# Fitting a helix to a bacterial YCII-related protein

The site on this bacterial YCII-related domain-containing protein poses a mixed chemical problem. Methionines, aromatic rings and prolines lie beside aspartates and asparagines, so a binder has to cover greasy surface without stranding polar groups.

Target sequence: MKKFVFLYNSEPNETPTDDVMDVWMSWFNSIAGSIVEMGNPFNGGTLVTADSSSVIPPENNPISGYTVIKAEDLDAAIAIAKTCPGKSGMQVYEAIEM

The starting 66-residue minibinder: SEREKEIKHLEKLRPEGKRKAEEKLPPEEAEEVIRIIDDLVDRAIKEGSWPLKFKIKMIISQLEQQ

Predicted structure:
């Protein structure tokens, strides 16, 4: 099994309603056998360079959270990702175990 | 107010989580989960944060599947 990181793209404009949260809960439960770490939503971020740092506020953060999953390969990870209820999609990266 | 309604919703998750943990888990594990839920509810109330509410709901939902 290989490890993949899901990086969820932020949804426009919204604190999720309870109904939206329930849809996501159902999805996480449906993929529970593949989850290594369910992850957490992000509370914004900070862009850091050698010379500076700048806040990425939560309302403008392109990435809203993450999950770590196990899957046989990238195609299997993508198949899981395609079932995600998020309308803005996600980015899928293999975290290569060394 | 909307804030007061949200606090009431969060406080309802406390006994729901306790009941489900005690129903589904051995006593030592249930006690630990109850402590985690209580801490998350307290933090969610203090911070006004939807991600903490989501985390609480997920813990309870995972217990229901056991």
């Amino acid at each position: 099994m290989k490890k993949f990181v899901f990086l969820y793209n932020s949804e426009p404009n919204e604190t999720p309603t309870d109904d939206v949260m329930d849809v996501w809960m159902s999805w996480f439960n449906s993929i529970a056998g593949s989850i290594v770490e369910m992850g957490n939503p992000f509370n914004g971020g900070t862009l850091v360079t050698a010379d500076s740092s700048s806040v990425i506020p939560p309302e403008n953060n392109p990435i809203s959270g993450y999950t770590v999953i196990k899957a046989e390969d990238l195609d299997a990870a993508i198949a899981i990702a395609k079932t995600c209820p998020g309308k803005s999609g996600m980015q899928v990266y293999e975290a290569i175990e060394m | 107010s909307e804030r007061e309604k949200e606090i009431k919703h969060l406080e309802k998750l406390r006994p729901e989580g306790k009941r489900k943990a005690e129903e589904k888990l051995p006593p030592e594990e249930a006690e630990e989960v109850i402590r985690i839920i209580d801490d998350l509810v307290d933090r969610a109330i203090k911070e006004g944060s939807w991600p903490l509410k989501f985390k609480i709901k997920m813990i309870i939902s995972q217990l229901e599947q056991q």

All structures and outcomes here are computed, and none has been measured. Each mutant is compared with the template, the best design so far, and every substitution is in the binder.

## Helix 3 and the methionine-rich face

The first mutant combines Met58 to Phe with Ser61 to Thr. Met58 rests against the target's Met25, Phe28 and Met38, while Ser61 hydrogen-bonds to its Asn29. The predicted interaction suffers. No reliable pose emerges; either bulkier side chain could crowd the interface, but their effects cannot be separated.

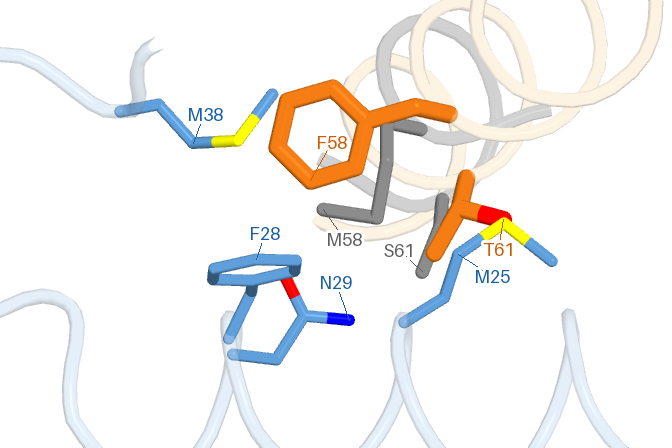
Met58 to Phe and Ser61 to Thr by target Met25, Phe28, Asn29 and Met38, with old side chains gray, new ones orange and target residues blue. The close-ups each come from a single predicted structure, whose polar contacts are dashed; a bond that most other predictions lack is treated as absent in the text.

Trp50 to Leu replaces a ring that lies on the target's Thr15, Pro16, Met21 and Pro41. The computed outcome is a less stable complex. Leucine's placement is uncertain, but it is probably too small to span that surface.

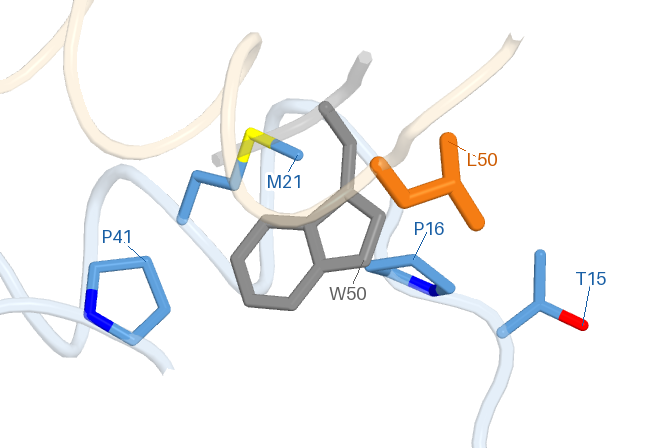
Trp50 to Leu, with target Thr15, Pro16, Met21 and Pro41.

Lys53 to Leu changes a residue that forms a salt bridge with target Asp18 and leans on target Met21. This appears unfavorable to modelled binding. The pose is unresolved, though the missing charge is a likely cause.

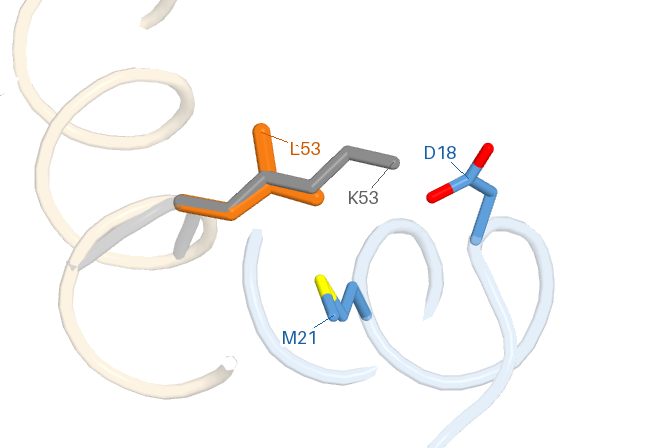
Lys53 to Leu, laid onto the template's pose beside target Asp18 and Met21.

Phe54 sits among the target's Met21, Trp24, Met25 and Phe28. With Phe54 to Lys, the binder is expected to bind far worse. No dependable geometry results; presumably this hydrophobic patch makes a charge costly to bury.

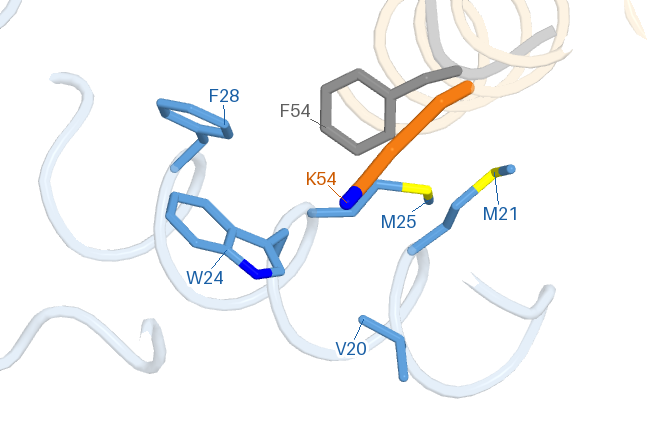
Phe54 to Lys, laid onto the template's pose among target Met21, Trp24, Met25 and Phe28.

Met58 to Glu returns to the contact with target Met25, Phe28 and Met38. The modelled interaction weakens. The new contacts are uncertain, but I suspect a carboxylate gives up water here and finds little in exchange.

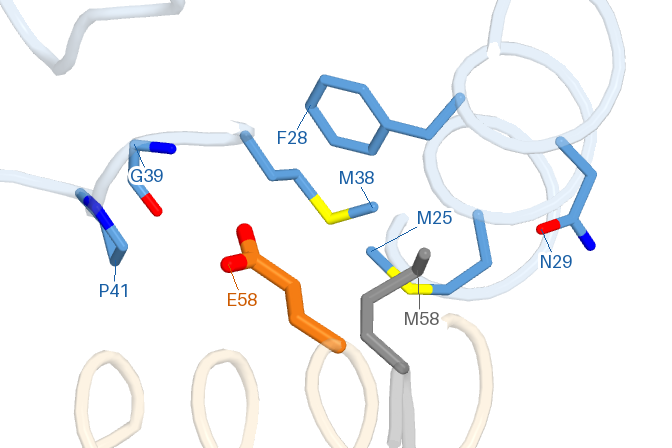
Met58 to Glu, with target Met25, Phe28, Met38 and their neighbors.

Lys55 to Gln alters a side chain that only grazes target Asn40. The predicted stability of the complex is essentially unchanged, and the template keeps lysine. Glutamine finds no lasting partner, suggesting that little is at stake here in this template.

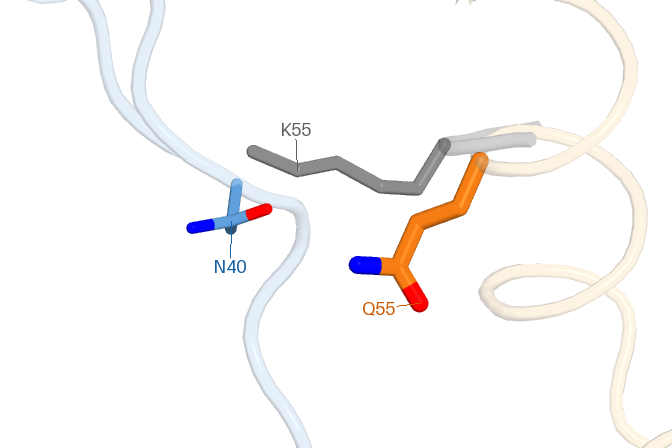
Lys55 to Gln beside target Asn40.

Phe54 to Gln puts a neutral amide where the ring meets target Met21, Trp24, Met25 and Phe28. It seems strongly unfavorable to predicted binding, and the pose is indeterminate. Since lysine and glutamine both fare badly, loss of the hydrophobic ring is a better explanation than charge alone.

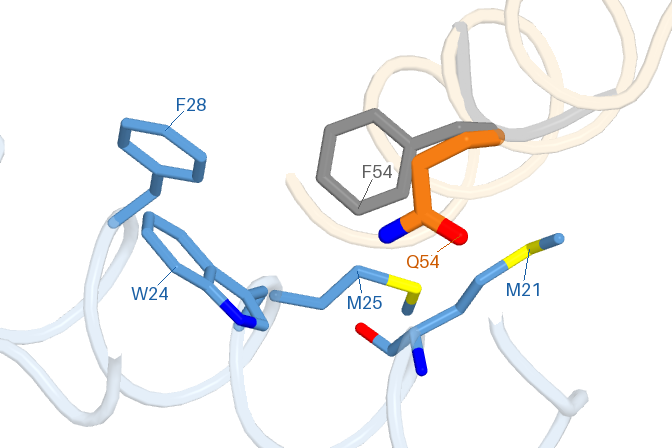
Phe54 to Gln, laid onto the template's pose among target Met21, Trp24, Met25 and Phe28.

## Toward the ends of helix 3

The next mutant pairs Lys57 to Met with Gln65 to Asn. Lys57 touches the target's Met21 and forms a salt bridge with its Asp22, while Gln65 lies against its Asn29. The binder is predicted to bind better, and both substitutions enter the template.

Met57 keeps the contact with target Met21 without the salt bridge, and Asn65 hydrogen-bonds to target Asn29, although Ser61 loses its own bond there. Binder Glu47 and Ser49 gain hydrogen bonds to target Asn43, and binder Pro51 shifts from the target's Pro41 to its Phe42. The benefit may come from this broader reseating, and neither substitution can claim it alone.

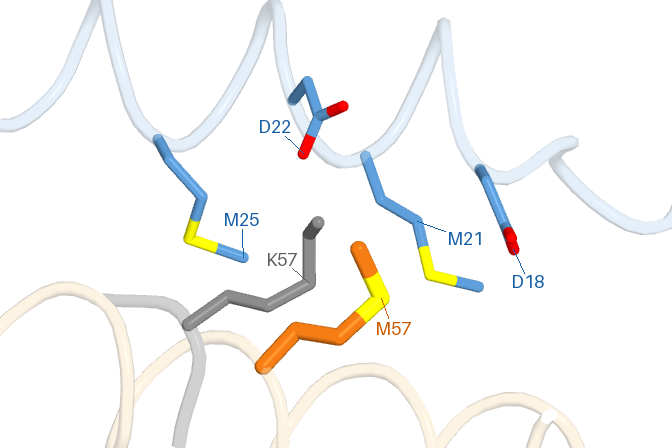
Lys57 to Met, with target Asp18, Met21, Asp22 and Met25.

Lys53 to His exchanges the salt-bridge partner of target Asp18 for an imidazole. The computed interaction suffers greatly. The complex cannot be placed with confidence, but histidine, shorter and mostly neutral, is unlikely to sustain that bridge.

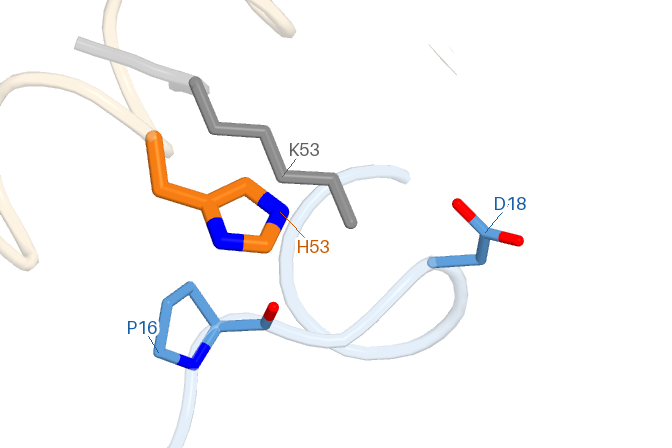
Lys53 to His near target Pro16 and Asp18.

Trp50, now against target Thr15, Pro16 and Met21, stays aromatic in Trp50 to Phe. The result is a sharply destabilized complex in the prediction, with no settled pose. Taken with the leucine mutant, this suggests that the indole's breadth matters beyond simple greasiness or aromaticity.

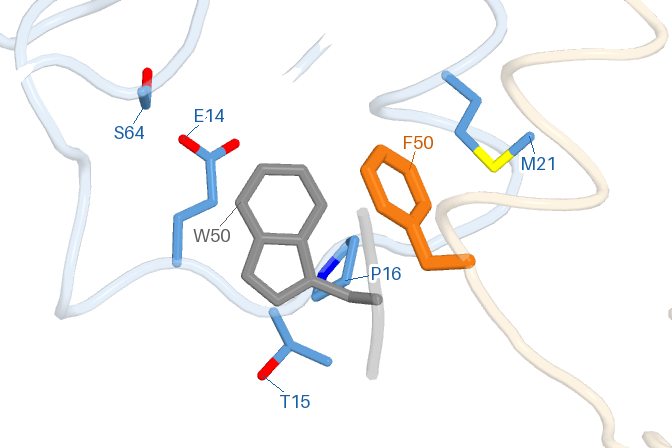
Trp50 to Phe, with target Glu14, Thr15, Pro16, Met21 and Ser64.

Ser61 to Asn lengthens a residue that, in this template, rests on target Met25. It appears highly favorable to modelled binding and is carried forward. Asn61 retains that contact and hydrogen-bonds to target Asn29, probably because its amide reaches farther than the hydroxyl. Binder Met57 also picks up target Met25, while Glu47 loses its bond to target Asn43 and Pro51 eases away from target Phe42.

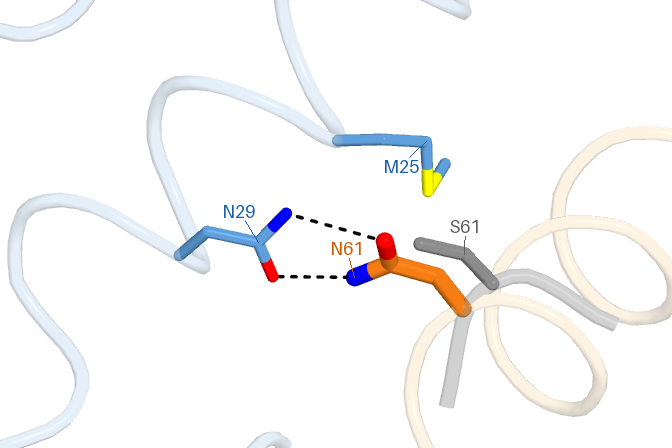
Ser61 to Asn beside target Met25 and Asn29.

As for Lys53 to Phe, which replaces the residue bridging to target Asp18 and touching target Met21, the binder ends up with far worse predicted binding. There is no trustworthy pose to inspect. A ring might suit the methionine, but it cannot supply the aspartate's countercharge.

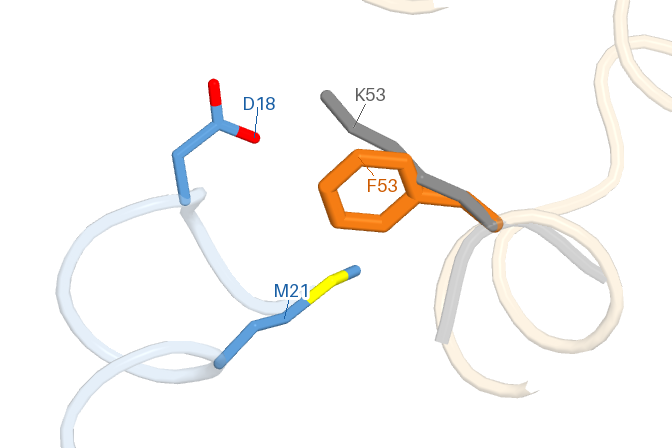
Lys53 to Phe, laid onto the template's pose beside target Asp18 and Met21.

## The supporting helices and the polar rim

His9 to Tyr, on helix 1, comes with Pro51 to Ile. His9 hydrogen-bonds to target Asp18, and Pro51 brushes target Pro41, Phe42 and Asn43. The predicted interaction deteriorates badly. Tyr9 scarcely reaches the aspartate, while Ile51 settles on target Pro41. The lost hydrogen bond could be responsible, as could removing a proline that shapes the start of helix 3.

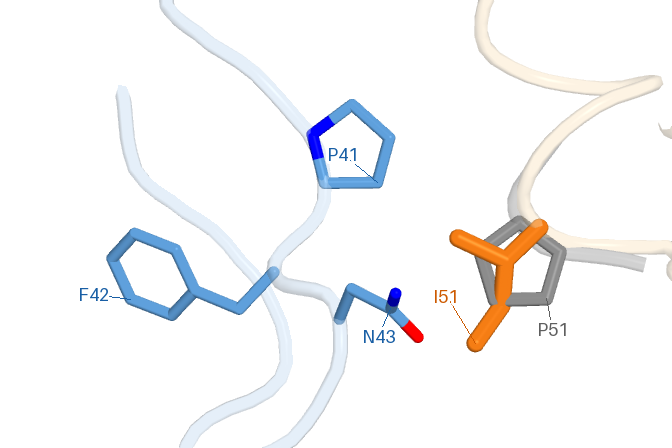
Pro51 to Ile, with target Pro41, Phe42 and Asn43.

Another mutant joins Arg43 to Ser, on helix 2, with Asn61 to Leu. Binder Arg43 skims target Asn43, and Asn61 contacts target Met25 while hydrogen-bonding to target Asn29. Together they greatly destabilize the modelled complex, leaving its geometry uncertain. Leucine's inability to make that hydrogen bond is a plausible cause, though losing the arginine may contribute.

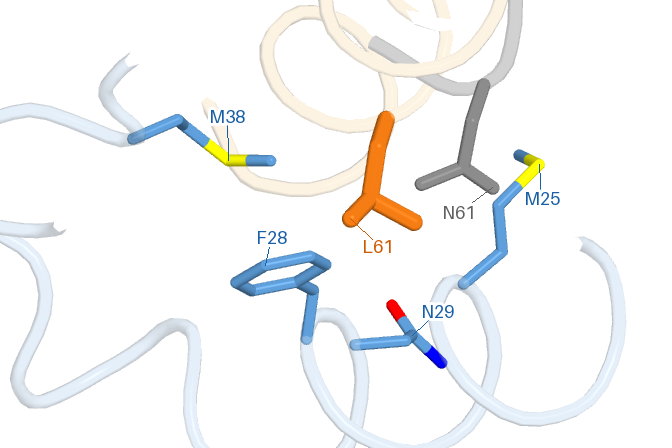
Asn61 to Leu, with target Met25, Phe28, Asn29 and Met38.

His9 to Lys replaces the ring that hydrogen-bonds to target Asp18. It seems favorable to predicted binding and joins the template. Lys9 makes a salt bridge to the same aspartate, and a full positive charge on a flexible arm probably complements it better.

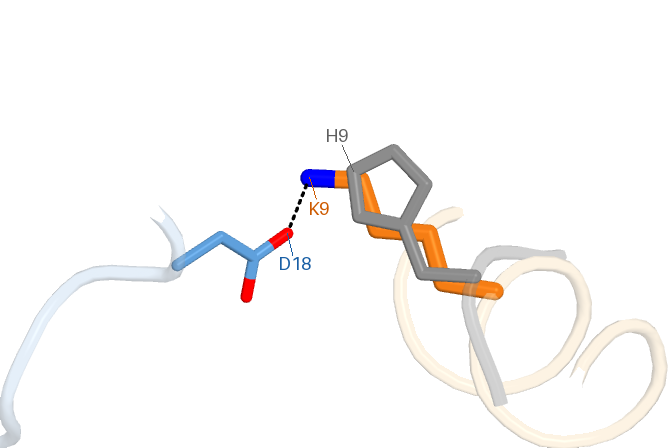
His9 to Lys beside target Asp18.

Lys53 to Tyr is paired with Asn61 to Val. The lysine engages target Asp18 and Met21, and the asparagine engages target Met25 and Asn29. The binder is expected to bind far worse. No clear pose is available to apportion the loss, but tyrosine lacks the charge and valine the amide that the template uses.

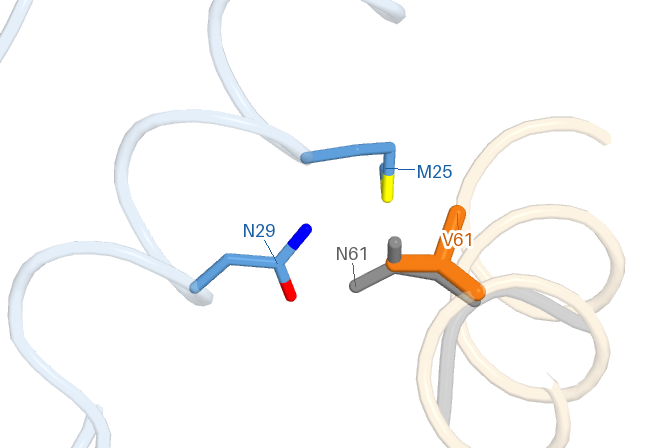
Asn61 to Val, laid onto the template's pose beside target Met25 and Asn29.

## The whole interface

The best design carries His9 to Lys, Lys57 to Met, Ser61 to Asn and Gln65 to Asn. It is predicted to bind far better than the start, with a confidently modelled interface.

Its sequence: SEREKEIKKLEKLRPEGKRKAEEKLPPEEAEEVIRIIDDLVDRAIKEGSWPLKFKIMMIINQLENQ

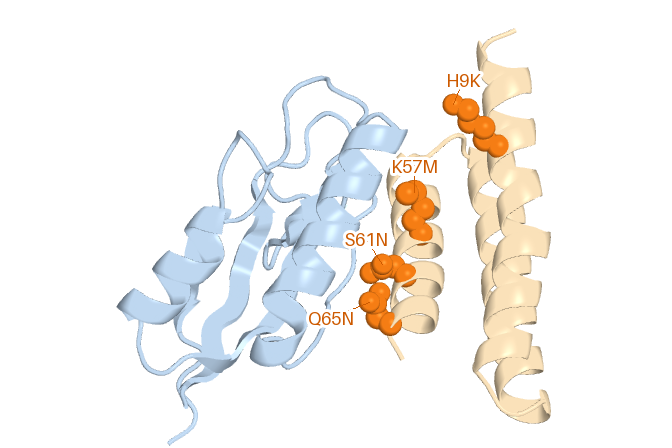
The final complex, with the target pale blue, the binder pale orange and side chains that differ from the start as orange spheres.

The predictions favor a hydrophobic face on helix 3: the broad ring of Trp50 over target Thr15, Pro16 and Met21, Phe54 among target Met21, Trp24, Met25 and Phe28, and flexible Met58 against target Met25 and Met38. Met57 extends this face, although it is never tested alone.

Around that core, they favor matched polar partners. Lys9 and Lys53 supply positive charge to target Asp18, despite the like charge of binder Glu6 nearby. Asn61 and Asn65 offer amides to target Asn29, with the clearer evidence for Asn61. They disfavor smaller side chains at binder position 50, polar ones at 54, an acid at 58 and uncharged replacements at 53. Hydrophobic residues at 61 also look risky, though that evidence comes only from double mutants.